The target is the DIX domain of mouse Axin-1: CDSIVVAYYFCGEPIPYRTLVRGRAVTLGQFKELLTKKGSYRYYFKKVSDEFDCGVVFEEVREDEAVLPVFEEKIIGKVEKVD

The starting binder is an antibody Fv: VH: EVQLVESGGGLVQPGGSLRLSCAASGFKFSLYSLNWVRQAPGKGLEWVGEIGNNLGIITTHYAESVKGRFTISRDDSKNSLYLQMNSLKTEDTAVYYCARVLFGNTPHGLFQDGQGPWGQGTTVTVSS VL: DIVMTQTPLSLSVTPGQPASISCKSSQSLLFKDEFTLLNWVLQKPGQSPQRLIYEASFRDSGVPDRFSGSGSGTDFTLKISRVEAEDVGVYYCMQELDWITFGQGTKLEIK

Structure prediction before any mutation:
Amino acid sequence: CDSIVVAYYFCGEPIPYRTLVRGRAVTLGQFKELLTKKGSYRYYFKKVSDEFDCGVVFEEVREDEAVLPVFEEKIIGKVEKVD
Amino acid sequence: EVQLVESGGGLVQPGGSLRLSCAASGFKFSLYSLNWVRQAPGKGLEWVGEIGNNLGIITTHYAESVKGRFTISRDDSKNSLYLQMNSLKTEDTAVYYCARVLFGNTPHGLFQDGQGPWGQGTTVTVSS
Amino acid sequence: DIVMTQTPLSLSVTPGQPASISCKSSQSLLFKDEFTLLNWVLQKPGQSPQRLIYEASFRDSGVPDRFSGSGSGTDFTLKISRVEAEDVGVYYCMQELDWITFGQGTKLEIK
């Protein structure tokens, strides 16, 4: 079945939250529907990158319609509070 | 709050056709896979099929018992889900429910409503 | 298709007493070694179905803590620690690993 594991670190917490989303791809808008905590946040997602020799970056995604990057068959997010 | 309201049921003869509708509110409809589930009189629940929206690509899947006869569609601009039923058989007699499905939360995000309330159902009777 | 088998198919329980419902799947419901894609659904008399438990053991919002789910792999159990009159209805296990399949249902009655 087409499901994607979604995990995210919330505001510096060391243990990530995890769940599944049905589909082959997840948008930022869909990701936001998984959050239960209200507030203003910035959203970063782990991605393989050729731009740096480390090969991995956390890319900020701002557009609700944007497809989230996948890392090792998972969406790995970092949610940071604004202010 | 999440609401799903089915309509369009009725009495139809074997071989006939019927179109069911499901009006949704209280959630961002375009983000969810939607399902039809039915329940024959005195019987248990049976999944009929699912329609998803993957980056604007609509995907559908059907239970073997209805494949080729039933078609699921959606209109995200109207928050509406449809079930077109053709070549109806007496065994298609049931109450038909629409439901959304999103998998649950992690252990750290306890008690998230992943399926929301199901609709009240609409009754289809296939009888000669 | 994944076949879901429930036992018993009906229960008659004195109020205040526990109840237990078993569900077996024809294959493991473990997804990516992390998620057990098993739900418990209740249909009360005259009402549409509603989910009680997701991922085998997590209660949906508003579900009393007298309901608990357990199990893994292919064997799952729903327990009600003290049955109340409002608990009457038909309970279904439901898998979401390979589309959706329901168990046959377990009818819970008082007395």

The site runs along the target's Y17–R22 strand, through the G23–T27 loop, to the G29–L34 helix and the L35–K37 loop. Nearby lie hydrophobic V5, Y8 and F10 and charged E65 and K74. Target residues have no prefix, while H: and L: mark the binder's heavy and light chains, each numbered sequentially rather than by an antibody scheme. All structures and binding effects here are computed, not measured. The starting design has no reliably modelled position on the target, and each mutant is built on the best design so far.

H:K28R and H:L55M likely make a poorer binder than the starting design. The first keeps a positive charge in CDR-H1, and the second keeps a hydrophobic side chain in CDR-H2. Neither design docks convincingly, so contacts cannot explain the decline, and both mutations are dropped.

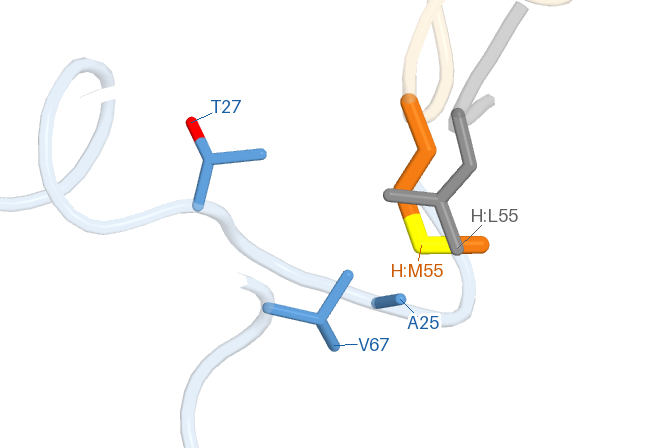
H:L55M near target A25, T27 and V67, with the old side chain gray, the new one orange and target residues blue. Throughout, dashed lines are the polar contacts of just the one model drawn; only those that persist from model to model count as bonds in the text.

With H:L102V, H:T106V and L:F35L present, the binder's hold is predicted to loosen. CDR-H3 loses a little bulk and a hydroxyl, and CDR-L1 loses an aromatic ring. The binding geometry remains uncertain, and the starting design stands.

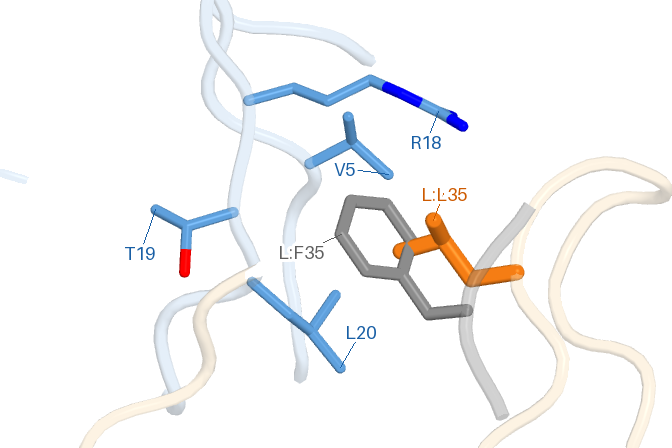
L:F35L with target V5, R18, T19 and L20.

Per the model, H:T106P with H:D113N probably leaves recognition of the target unchanged. Proline restricts the CDR-H3 backbone and asparagine removes a negative charge, but no clear binding mode emerges. Neither is kept.

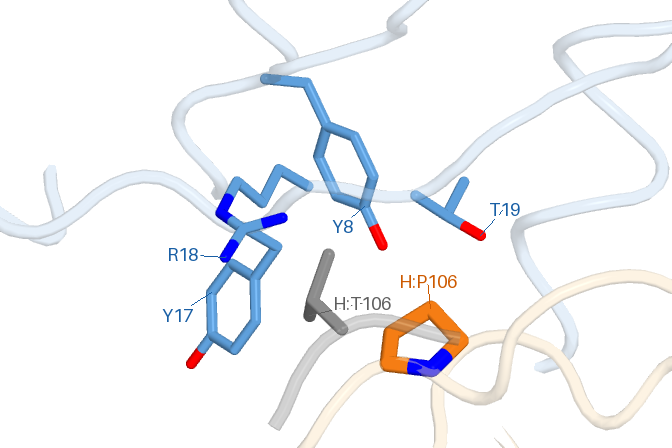
H:T106P with target Y8, Y17, R18 and T19.

When H:S30K, H:L31Y and L:W99L are tried, predicted binding rises. The Fv now takes a definite position, with H:Y31 of CDR-H1 lying against G29, Q30 and E33. A flat ring plausibly suits this helix face, where glycine leaves the backbone exposed. H:K30 and L:L99 make no lasting contact, but they may act indirectly, so the tyrosine cannot take sole credit. All three are carried forward.

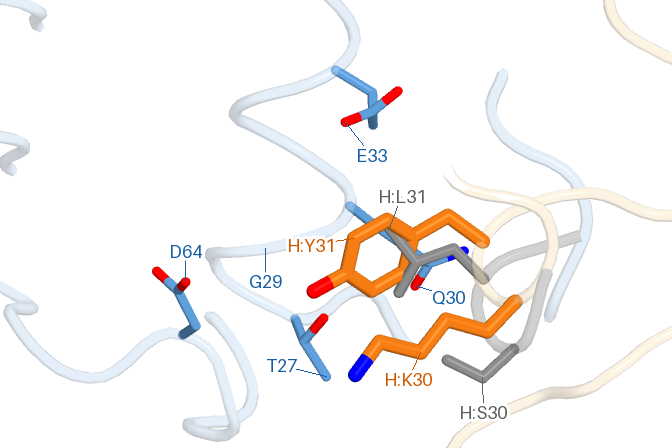
H:L31Y and H:S30K with target T27, G29, Q30, E33 and D64.

Computed binding by the H:F103Q, H:Q112N mutant resembles that of the best design so far. In CDR-H3, H:F103 rests on L20; glutamine keeps that contact, reaches V21 and forms a main-chain hydrogen bond with L20. H:N112, unlike its predecessor, hydrogen-bonds to Y8 and the L34 backbone. The cost of burying polar groups may offset these additions, and L:F35 also loses T19. The pair is set aside.

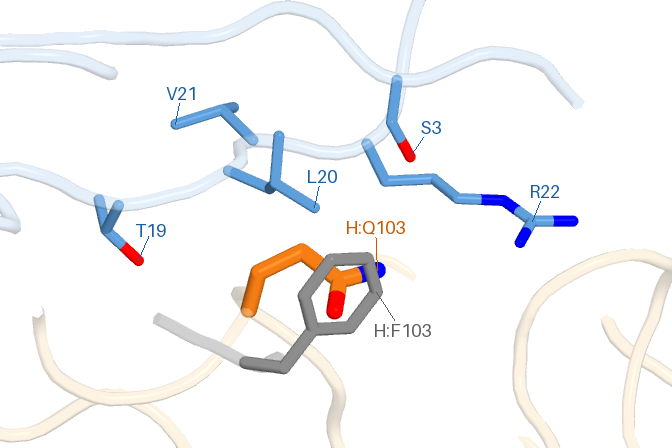
H:F103Q with target S3, T19, L20, V21 and R22.

H:H108K, L:F35W and L:E96D likely give a weaker binder than the best design so far. Beforehand, H:H108 lies against I15 and Y17 and bonds to the I15 backbone, L:F35 covers V5 and R18–L20, and L:E96 forms a salt bridge with R22. Afterward, the Fv can no longer be placed reliably. Tryptophan may be too large or aspartate too short, but the effects cannot be separated, and all three mutations are discarded.

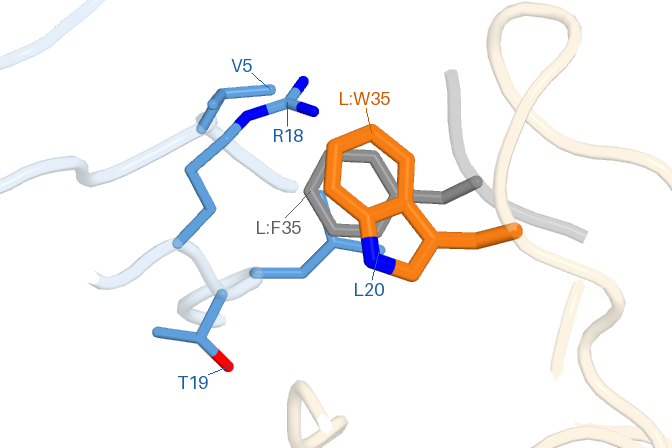
L:F35W with target V5, R18, T19 and L20.

With H:T106V and H:P107G in CDR-H3, the binder's grip is expected to stay about the same. H:T106 touches Y17, whereas valine sits against R18 and pairs with its backbone. Glycine gives up the proline's packing against P16 and Y17. Gains and losses may cancel, and this mutant is not adopted.

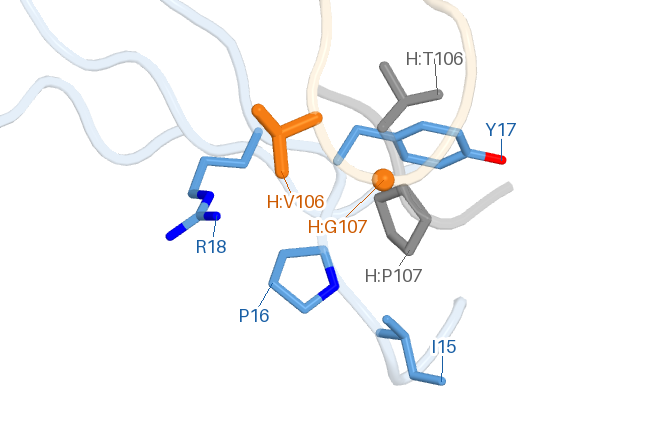
H:T106V and H:P107G with target I15, P16, Y17 and R18.

In the model, H:Y31Q with H:L102I probably impairs recognition. The ring that lies on G29, Q30 and E33 is gone, and the docking becomes uncertain. This fits a need for an aromatic residue at H:31, although H:L102, which has no stable target contact, could matter to the shape of CDR-H3. Neither mutation is retained.

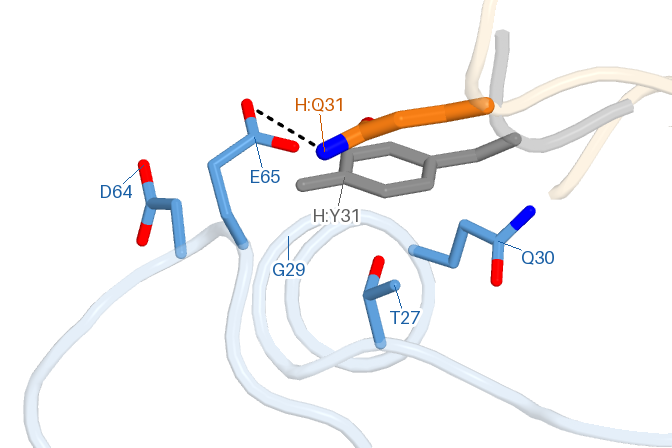
H:Y31Q with target T27, G29, Q30, D64 and E65, the old binder overlaid on the new pose.

On introducing H:N54D and H:P107G, modelled binding rises slightly. In CDR-H2, H:N54 only grazes G23–A25, while aspartate forms a salt bridge with R24 and a hydrogen bond to its backbone. A carboxylate suits a loop offering both a positive charge and backbone amides. H:G107 again gives up P16 and Y17, so aspartate is the likelier contributor, though it is not tested alone. Both are kept.

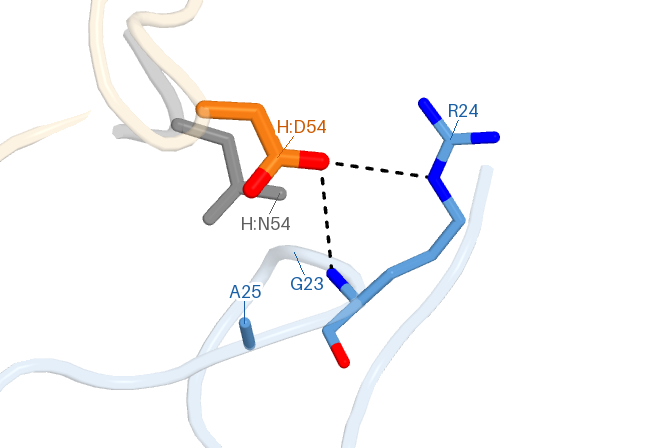
H:N54D with target G23, R24 and A25.

Predicted binding by the H:F111I, L:E34W mutant is close to that of the best design so far. H:F111 contacts target L34; isoleucine instead meets F10, T36 and K37. In CDR-L1, tryptophan exchanges the glutamate's salt bridge with K74 for packing against V5, A7, R18 and K74. The broader contact brings no evident net benefit, and neither mutation goes forward.

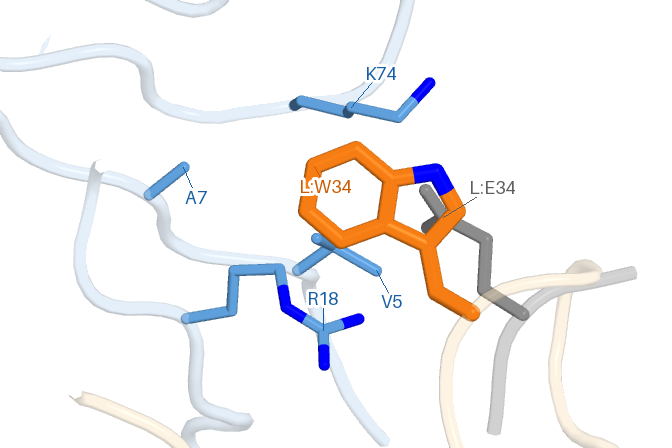
L:E34W with target V5, A7, R18 and K74.

H:L55G and H:D113N likely make a better binder than the best design so far. H:L55 leans on A25 and V67, whereas glycine forms a main-chain hydrogen bond with A25. Its neighbors engage too, H:N53 bonding to Q30 and H:D54 settling against G23 and R24, although L:E34 loses its bridge to K74. Removing the side chain may let CDR-H2 approach more closely, which the earlier methionine would not allow. H:113 has no persistent contact in either form. Both mutations are carried forward.

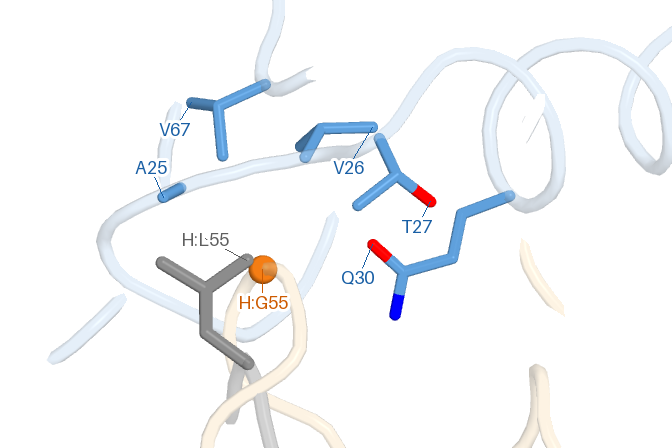
H:L55G with target A25, V26, T27, Q30 and V67.

Provided H:F103L and H:T106V are present, the binder's hold is predicted to tighten slightly. Packing at H:103 moves from V21 to R22. H:T106 has no regular contact by this stage, and valine once more pairs with the R18 backbone. The H:L110 backbone also gains a bond to T36. Since H:T106V appeared earlier in both a poorer and a neutral mutant, any benefit probably depends on its surroundings. Both are retained.

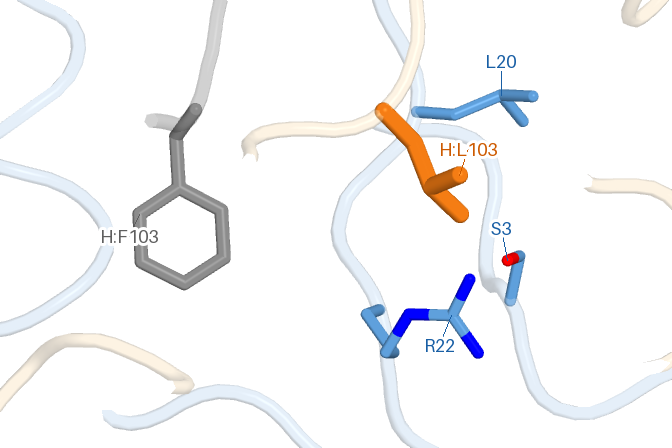
H:F103L with target S3, L20 and R22, the old binder overlaid on the new pose.

Per the model, H:D54L with L:F35M probably impairs recognition severely. Leucine still touches G23 but cannot reproduce the aspartate's hydrogen bonds to the R24 and A25 backbone, and the adjacent bond between H:G55 and A25 disappears. Methionine keeps R18–L20 but loses V5, and H:E50 ends up near the like-charged D2. Disruption of the CDR-H2 bonding network is a plausible cause, though the missing ring may contribute. The mutant is rejected.

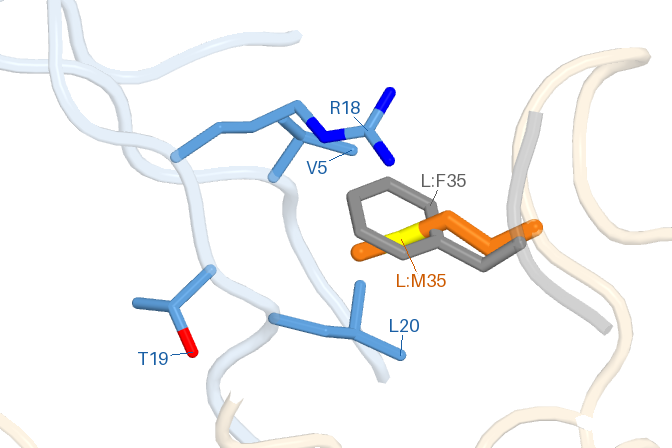
L:F35M with target V5, R18, T19 and L20.

When H:L110F and H:F111G are tried, computed binding holds steady. Phenylalanine at H:110 keeps the leucine's contacts with F10 and Y17. Glycine surrenders the H:F111 ring's packing against Y8, Y17, T19 and L34, but bonds to the L34 backbone, while H:G104 and H:N105 pair with that of L20. Main-chain bonds may thus compensate for lost packing. The best design so far is unchanged.

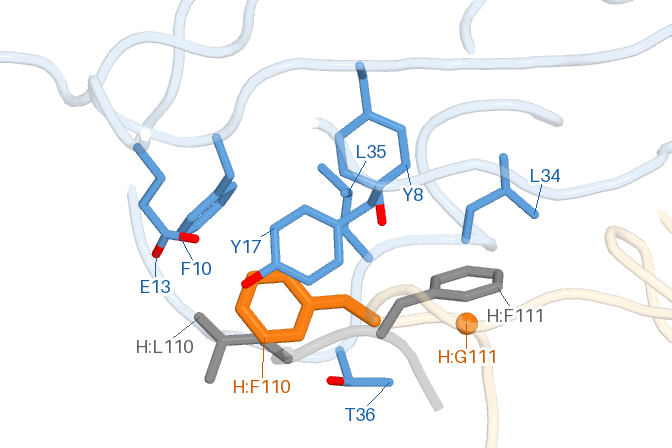
H:L110F and H:F111G with target Y8, F10, E13, Y17, L34, L35 and T36.

Modelled binding by the H:Y32W, H:V106P mutant roughly matches that of the best design so far. Tryptophan, like tyrosine, touches E33 and hydrogen-bonds to it. Proline, which has no amide hydrogen, loses the backbone bond with R18 and merely brushes T19 and L34. New contacts elsewhere, including H:Y31 with E65, may make up the difference. Neither mutation is kept.

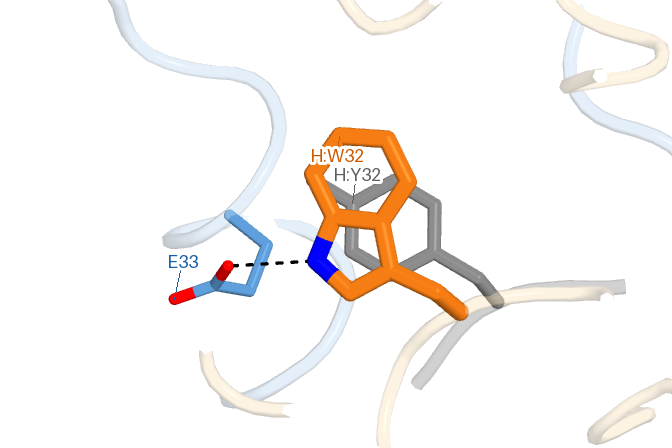
H:Y32W with target E33.

H:Y32F and H:G52L likely yield a stronger binder than the best design so far. Phenylalanine stays against E33 without the tyrosine's hydrogen bond, suggesting that the hydroxyl is dispensable. Where H:G52 has no sustained contact, leucine lies against R22, taking over packing from H:E50. Arginine's long hydrocarbon stem can be a good partner for a nonpolar side chain. H:N53 and H:L103 also gain contacts with Q30, and both mutations go forward.

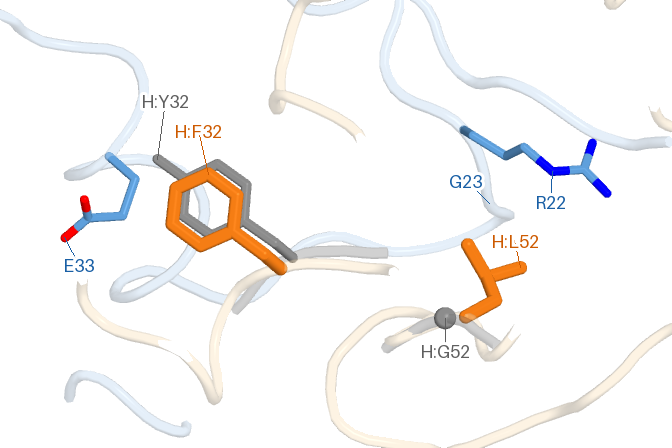
H:Y32F and H:G52L with target R22, G23 and E33.

With H:H108D, H:G114N, L:K32D and L:I100P in place, the binder's hold is expected to tighten slightly. H:H108 by now only skims R18, whereas aspartate lies against Y17 and hydrogen-bonds to it. L:K32 hardly reaches S3 and E73, but aspartate contacts V5 and forms a salt bridge with K74, so the reversed charge appears to suit this patch. H:N114 makes no consistent contact, and L:P100 just grazes R22. Their individual shares are unknown, and all four are kept.

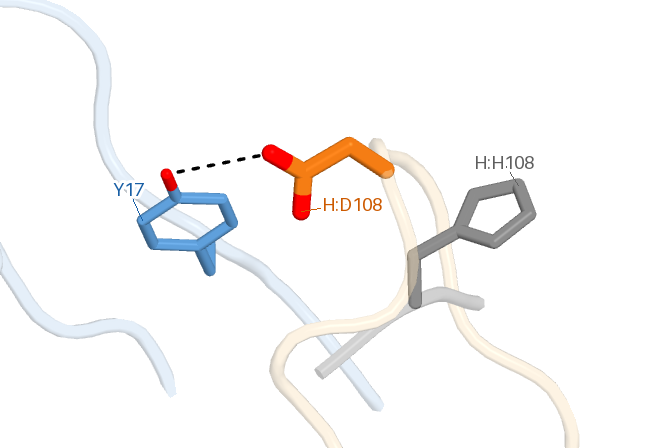
H:H108D with target Y17, the old binder overlaid on the new pose.

This mutant is the best design overall, with a confidently modelled interface and far better predicted binding than the start: VH: EVQLVESGGGLVQPGGSLRLSCAASGFKFKYFSLNWVRQAPGKGLEWVGEILNDGGIITTHYAESVKGRFTISRDDSKNSLYLQMNSLKTEDTAVYYCARVLLGNVGDGLFQNNQGPWGQGTTVTVSS VL: DIVMTQTPLSLSVTPGQPASISCKSSQSLLFDDEFTLLNWVLQKPGQSPQRLIYEASFRDSGVPDRFSGSGSGTDFTLKISRVEAEDVGVYYCMQELDLPTFGQGTKLEIK

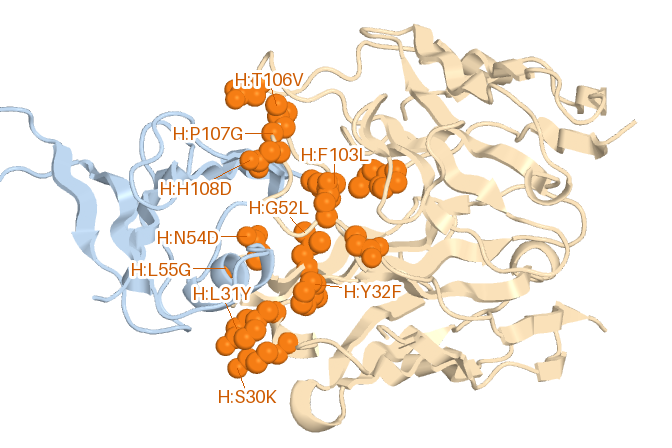
The final complex, with the target pale blue, the binder pale orange and side chains that differ from the start as orange spheres.

The predictions favor a binder that meets this target's exposed backbone with hydrogen bonds. At the G23–A25 loop, that means a short acceptor at H:54 beside a glycine at H:55. In CDR-H3, the main chain at H:104, H:106, H:110 and H:112 pairs with L20, R18, T36 and L34, respectively. Side-chain identity seems more negotiable there, even in the hydrophobic H:110–H:111 pair that covers Y8, F10 and Y17.

Around these bonds, the models favor aromatic rings at H:31 and H:32 against the helix, phenylalanine at L:35 over V5 and R18–L20, and leucines at H:52 and H:103 against R22. Complementary charges complete the interface: H:E50 meets R22, L:D32 meets K74 and L:E34 meets R18, while H:K28 and H:K30 meet E33 and E65.

The predictions argue against a hydrophobic residue at H:54, bulk at H:55, loss of the ring at H:31 and replacement of L:F35 by leucine, methionine or tryptophan. Each of these cautions is an inference, since every mutant carries more than one change.